Researcher: The target is a chemotaxis phosphatase CheX-like domain-containing protein from a Gammaproteobacteria bacterium.

Target sequence: MSNFIIPKKLEVQQMLGMLYDGEIDVEESDVLSTDAGSKTRVAVYIDDNDQPVCACTCDFPFTAYAGGALTKIPKAGAEEAANNGDFSEMMLSNLNEVMNICSRLFMSSKTPHLRLDKTYGTPDEAPETVTGMLSGTLAKAGFQVKIDGYGSGKLSFVAT

Starting minibinder: HELTPNERFFRDSFRSVGRSLEELIKEVEESGDNSEATRKKHLAKLTLIIQHYQRYKKLEKAYL

Modeller: All structures and effects on binding here are computed, not measured.

Researcher: The first candidate is R39I, in the binder's second helix. What does Arg39 touch?

Modeller: The starting design has no reliable predicted placement on the target, so I can't assign contacts. The replacement is expected to make little difference. The placement stays uncertain, and the starting sequence remains the working design.

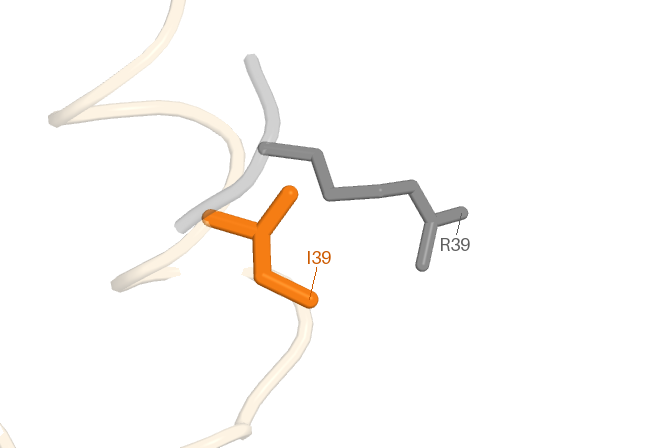
R39I, with the old side chain gray and the new one orange; target residues are blue in close-ups, but none is near enough to draw here. Each close-up shows one of several predicted models, with close polar atoms joined by dashes; a bond that most other predictions lack is treated as absent in the text.

Researcher: What about S13H/L59I, one replacement in each helix, with neither old residue's partners known?

Modeller: This pair is expected to hurt and is dropped. There is still no dependable complex to show which replacement matters, or why.

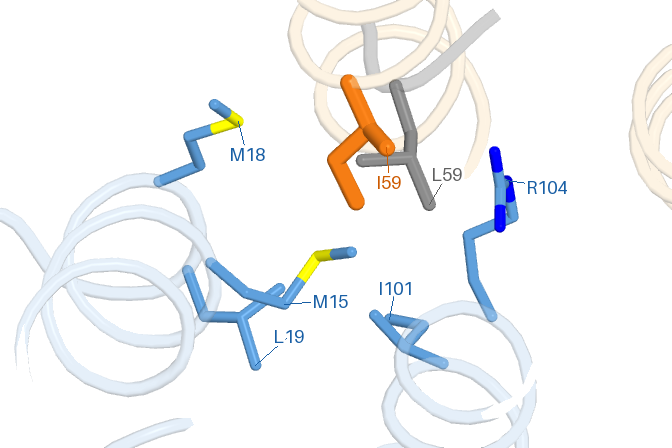
L59I with the target's Met15, Met18, Leu19, Ile101 and Arg104.

Researcher: F9Q turns an aromatic residue of the first helix, also without known contacts, into a polar one.

Modeller: I expect that to hurt, so Phe9 stays. Losing hydrophobic surface could matter, but the binder's position is too uncertain to tell.

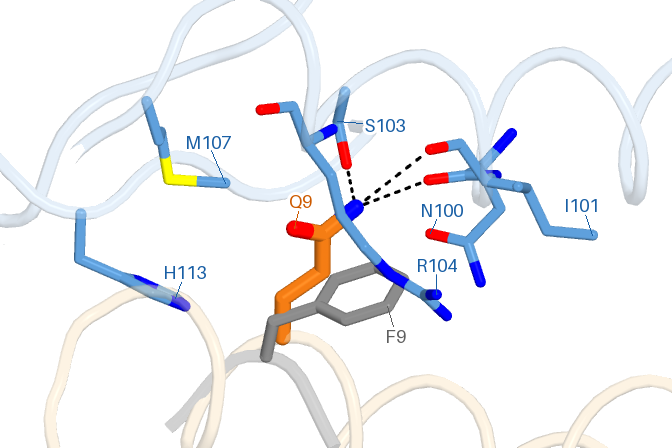
F9Q with the target's Asn100, Ile101, Arg104 and Met107.

Researcher: And L48Y? It puts a ring and a hydroxyl on the second helix, where Leu48 has no assignable partner.

Modeller: No real change is expected. Tyrosine alone doesn't settle the binder onto the target, and it isn't kept.

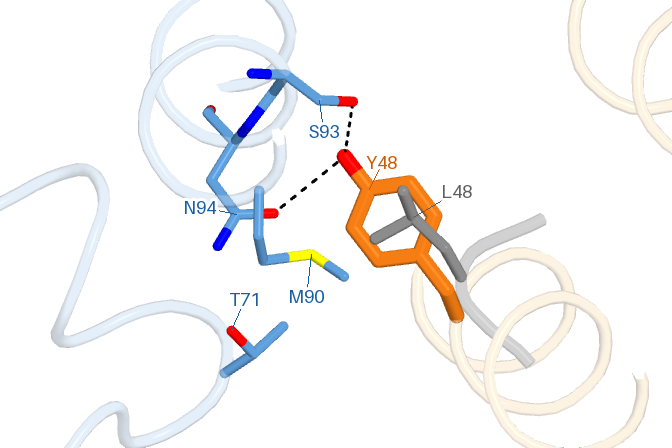
L48Y with the target's Thr71, Met90, Ser93 and Asn94.

Researcher: R8Y/Q51H introduces a ring on each helix, again where the old contacts are unknown.

Modeller: Predicted binding stays about level. The complex remains unresolved, and the working design is unchanged.

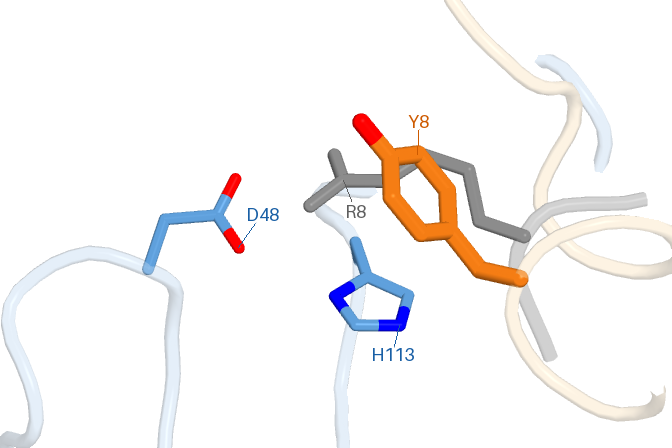
R8Y with the target's Asp48 and His113.

Researcher: F10A/Y56L removes a ring from each helix, neither with an established partner. What happens?

Modeller: It is expected neither to help nor to hurt, and is set aside. With the binder still unplaced, that says little about either ring.

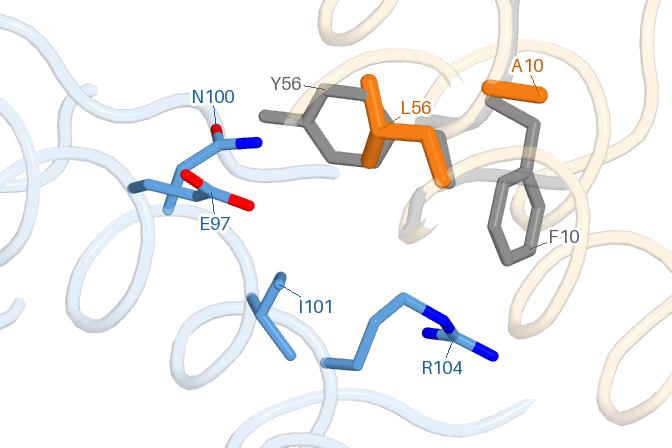
F10A/Y56L with the target's Glu97, Asn100, Ile101 and Arg104.

Researcher: L48Y/H52R changes two residues about a turn apart on the second helix, both without known contacts.

Modeller: This is expected to help greatly, and it becomes the working design. The binder now has a definite position. Its Tyr48 rests against the target's Thr71 and Met90 and hydrogen-bonds to Ser93 and Asn94. Its Arg52 lies along the target's Glu97 and forms a salt bridge with it. Since L48Y alone changed little, the arginine looks necessary, probably because it offers the reach and dependable positive charge that histidine lacks.

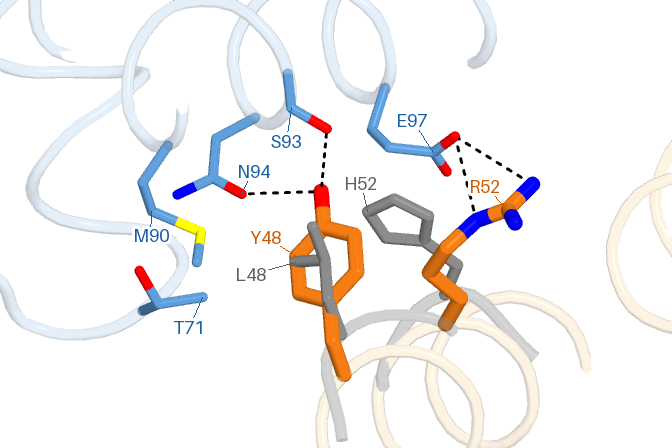
L48Y/H52R with the target's Thr71, Met90, Ser93, Asn94 and Glu97.

Researcher: The binder's Arg8 now forms a salt bridge with the target's Asp48 and leans on its His113. What does R8D do?

Modeller: I expect it to hurt badly, so Arg8 stays. Asp8 still touches the target's His113 and hydrogen-bonds to it, and the binder's Pro5 gains contact there too. But the salt bridge is gone, and placing a negative charge near the target's Asp48 likely costs more than those contacts return.

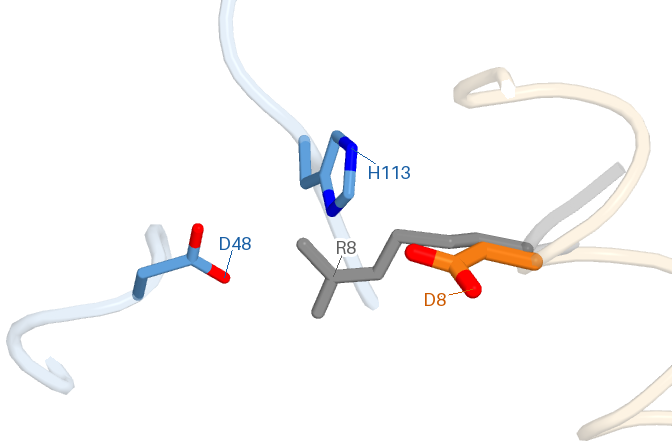
R8D with the target's Asp48 and His113.

Researcher: Y48L restores leucine in place of the tyrosine that contacts the target's Thr71, Met90, Ser93 and Asn94.

Modeller: The expected effect is negligible. Leu48 keeps only the contact with Thr71, so the tyrosine's hydrogen bonds seem dispensable. This candidate differs from the start only by H52R, which isolates arginine as the source of the large gain. The working design retains Tyr48.

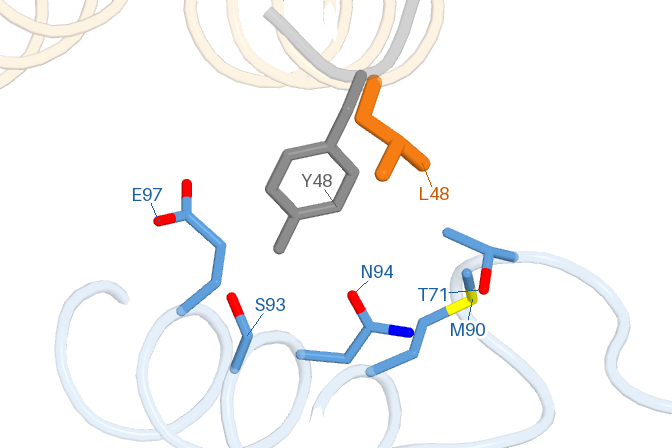
Y48L with the target's Thr71, Met90, Ser93 and Asn94.

Researcher: Next is R55W/L59G. The binder's Arg55 lies against the target's Leu19 and Leu70, and its Leu59 against Met18, Leu19 and Ile101.

Modeller: Together they are expected to hurt severely and are discarded. The binder loses its defined position. Glycine removes a side chain from a hydrophobic patch and may loosen the helix, while tryptophan may be too bulky. Either could be responsible.

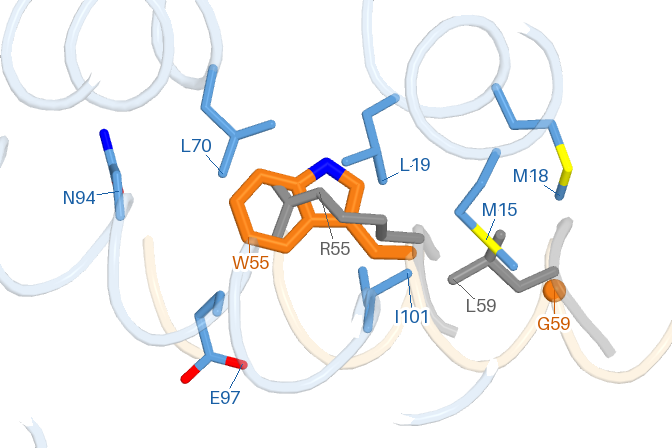
R55W/L59G with the target's Met18, Leu19, Leu70 and Ile101.

Researcher: How about R8K/F9Y? The binder's Arg8 meets the target's Asp48 and His113, while its Phe9 sits against Asn100, Ile101 and Arg104.

Modeller: That pair is expected to hurt a great deal, and neither is kept. No trustworthy complex emerges, although both replacements are chemically conservative. Lysine may bridge to the aspartate less well, or tyrosine's hydroxyl may not fit; this candidate can't separate the two.

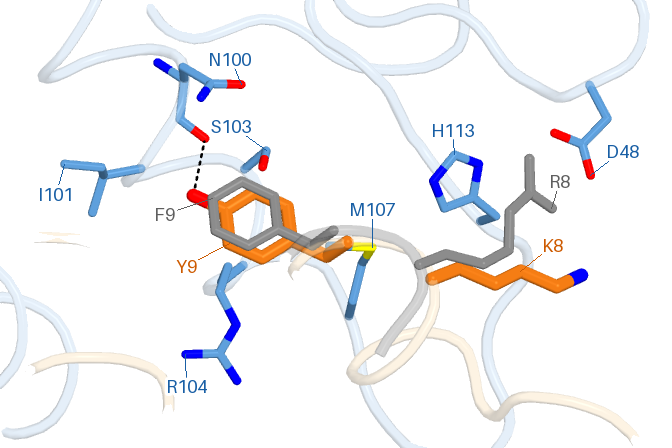
R8K/F9Y with the target's Asp48, Asn100, Ile101, Arg104 and His113.

Researcher: N6D/R52F alters the binder's Asn6, which hydrogen-bonds to the target's Arg104, and its Arg52, the partner of Glu97.

Modeller: Expect it to hurt heavily; the working design stands. The binder's placement becomes uncertain again. Phenylalanine can't form the salt bridge, which makes it the likelier cause given how much H52R contributed, though Asp6 may play a part.

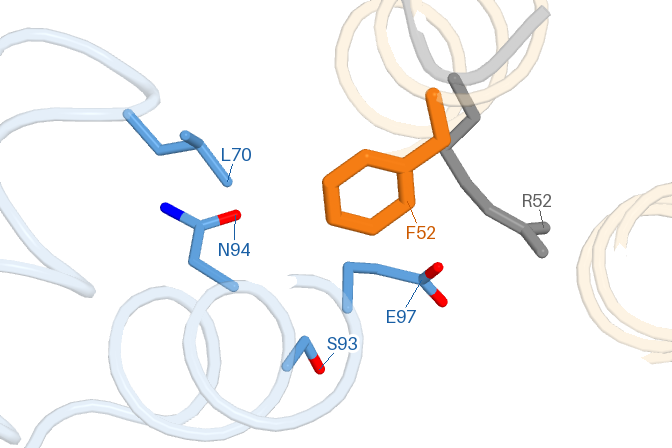
R52F with the target's Leu70, Ser93, Asn94 and Glu97.

Researcher: The binder's Gln51 only grazes the target's Thr71. What comes of Q51R?

Modeller: Predicted binding hardly moves, so Gln51 stays. Arginine also just brushes Thr71 and finds no acidic partner, suggesting a peripheral position. The binder's Pro5 picks up contact with the target's His113, to no evident benefit.

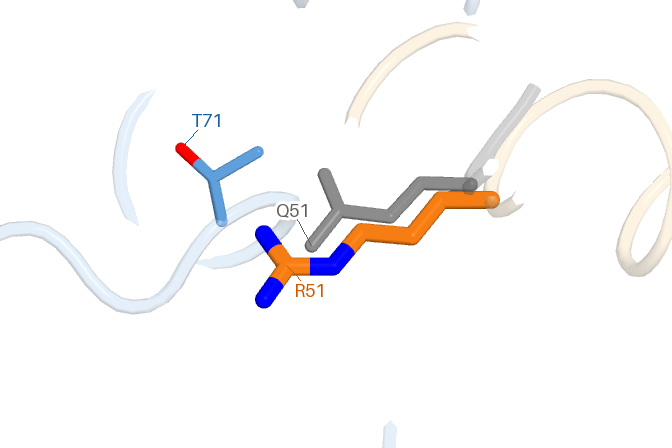
Q51R with the target's Thr71.

Researcher: Now N6H/Y56F. The binder's Asn6 hydrogen-bonds to the target's Arg104. Its Tyr56 hydrogen-bonds to Glu97 and Asn100 and presses against Glu97 and Ile101.

Modeller: These are expected to help, and both enter the working design. His6 keeps the hydrogen bond and adds packing against the target's Arg104 and Met107. Phe56 gives up its hydrogen bonds but stays against Ile101, and the binder's Pro5 gains contact with the target's His113. Broader packing may outweigh the lost polar contacts, but neither replacement can be credited alone.

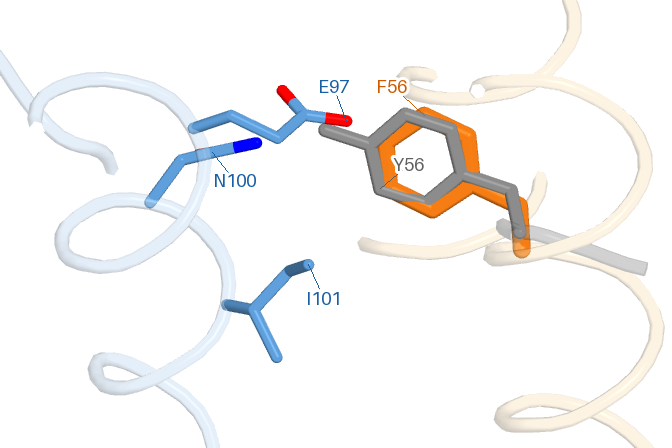
Y56F with the target's Glu97, Asn100 and Ile101.

Researcher: H6P then replaces that histidine, with its contacts to the target's Arg104 and Met107, near the start of the first helix.

Modeller: Proline is expected to help and is carried forward. It nestles against the target's Arg104 and Ser108. The binder's Thr4 and Pro5 gain contacts with the target's Ser109 and Pro112, respectively, and its Tyr63 hydrogen-bonds to the backbone of the target's Met15. Meanwhile, the target's Arg104 loses its hydrogen bonds to binder position 6 and the Pro5 backbone, plus its packing with Tyr63. Proline often suits a helix's first turn, and its rigidity may seat this end better against the target's loop.

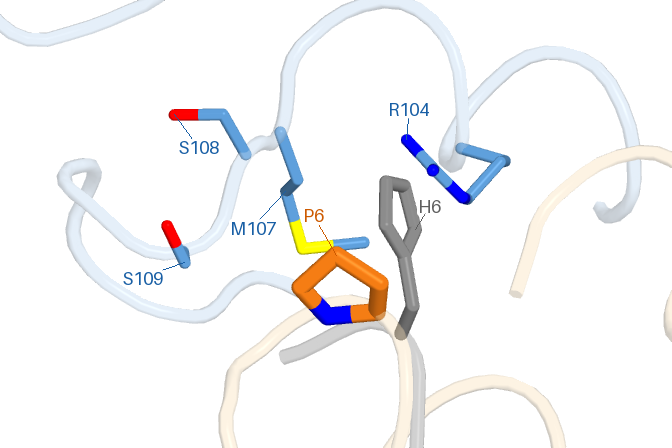
H6P with the target's Arg104, Met107, Ser108 and Ser109.

Researcher: What of P5L/Y48F? The binder's Pro5 fits against the target's Met107, Ser109, Pro112 and His113. Its Tyr48 touches Thr71 and hydrogen-bonds to Asn94.

Modeller: The pair is expected to hurt sharply and is dropped. The complex can no longer be modelled reliably. Since leucine at position 48 was tolerated earlier without hydrogen bonds, I suspect the loss of Pro5's compact ring, although P5L isn't isolated.

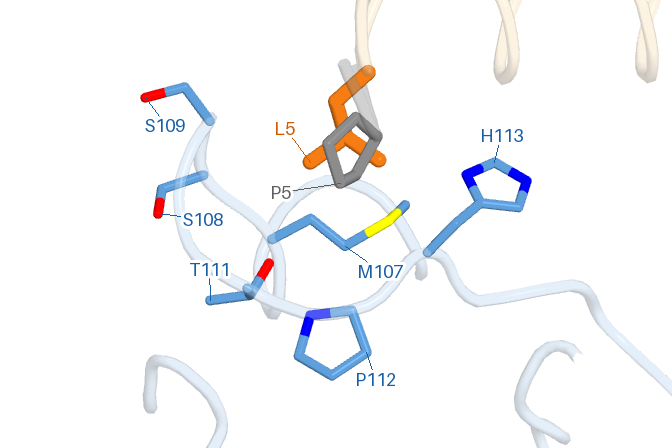
P5L with the target's Met107, Ser109, Pro112 and His113.

Researcher: S13N lengthens a binder side chain that only just reaches the target's Asn100.

Modeller: I expect it to help, and it joins the working design. Asn13 hydrogen-bonds to the target's Asn100, while the binder's Phe9 loses contact with that residue. The longer amide probably spans a gap that serine can't.

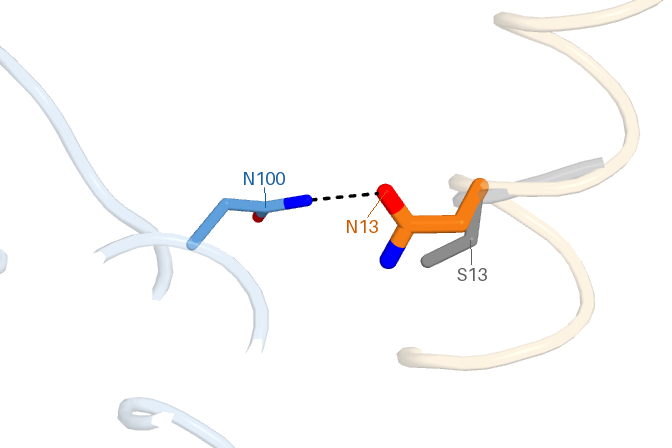
S13N with the target's Asn100.

Researcher: And R11D? It reverses the charge at the binder's Arg11, which has no lasting contact with the target.

Modeller: This is expected to leave binding much as it is, and isn't adopted. Asp11 also stays clear of the target, although the binder's Arg8 gains a hydrogen bond to the target's His113. Unlike position 8, this one has no partner, which probably explains why charge reversal is tolerated.

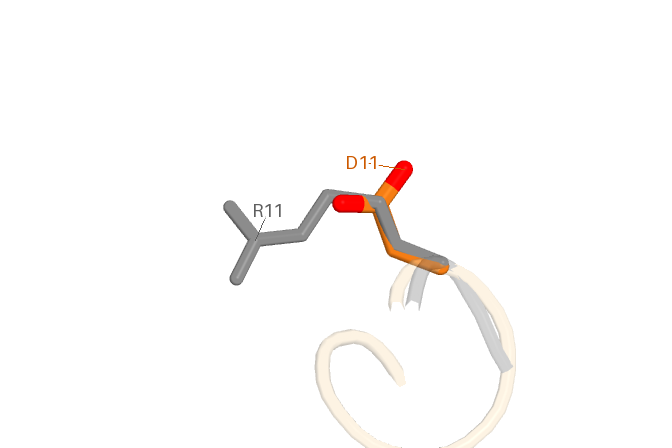
R11D, with no target residue near enough to draw.

Researcher: Which design comes out best overall?

Modeller: The one carrying N6P/S13N/L48Y/H52R/Y56F. It has a confidently modelled interface and is predicted to bind far better than the start.

Final sequence: HELTPPERFFRDNFRSVGRSLEELIKEVEESGDNSEATRKKHLAKLTYIIQRYQRFKKLEKAYL

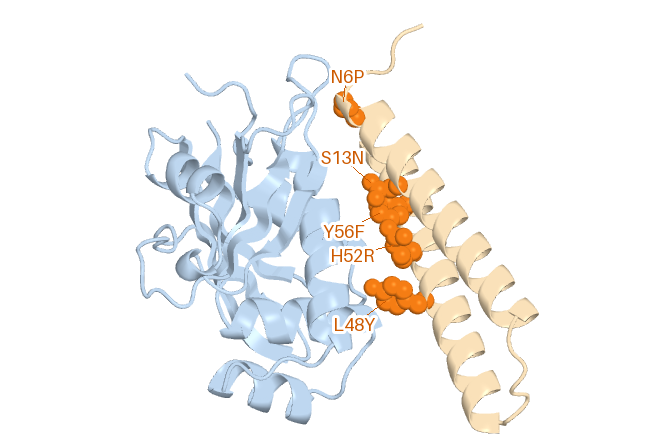
The whole final complex, with the target pale blue, the binder pale orange and side chains that differ from the start as orange spheres.

Researcher: So what does this target want from a binder?

Modeller: The predictions favor arginines facing its acidic residues: binder Arg52, above all, against the target's Glu97, and Arg8 against Asp48. In the final model, the binder's Arg55 also bridges to Glu97 while lying against the target's Leu19, Leu70 and Ile101.

They also favor hydrophobic side chains over the target's Met15, Met18 and Ile101, supplied by the binder's Phe9, Phe56, Leu59, Ala62 and Tyr63, though the evidence comes mostly from contacts and paired replacements. Compact prolines at binder positions 5 and 6 suit the target's surface from Arg104 to His113, and asparagine at position 13 reaches its Asn100. Binder positions 11, 48 and 51 appear more forgiving.

The predictions argue against a negative charge at binder position 8 and, less directly, against losing Arg52, exchanging Pro5, making position 9 more polar or stripping the side chain from position 59. They favor well-matched charge and shape over simply adding hydrogen bonds.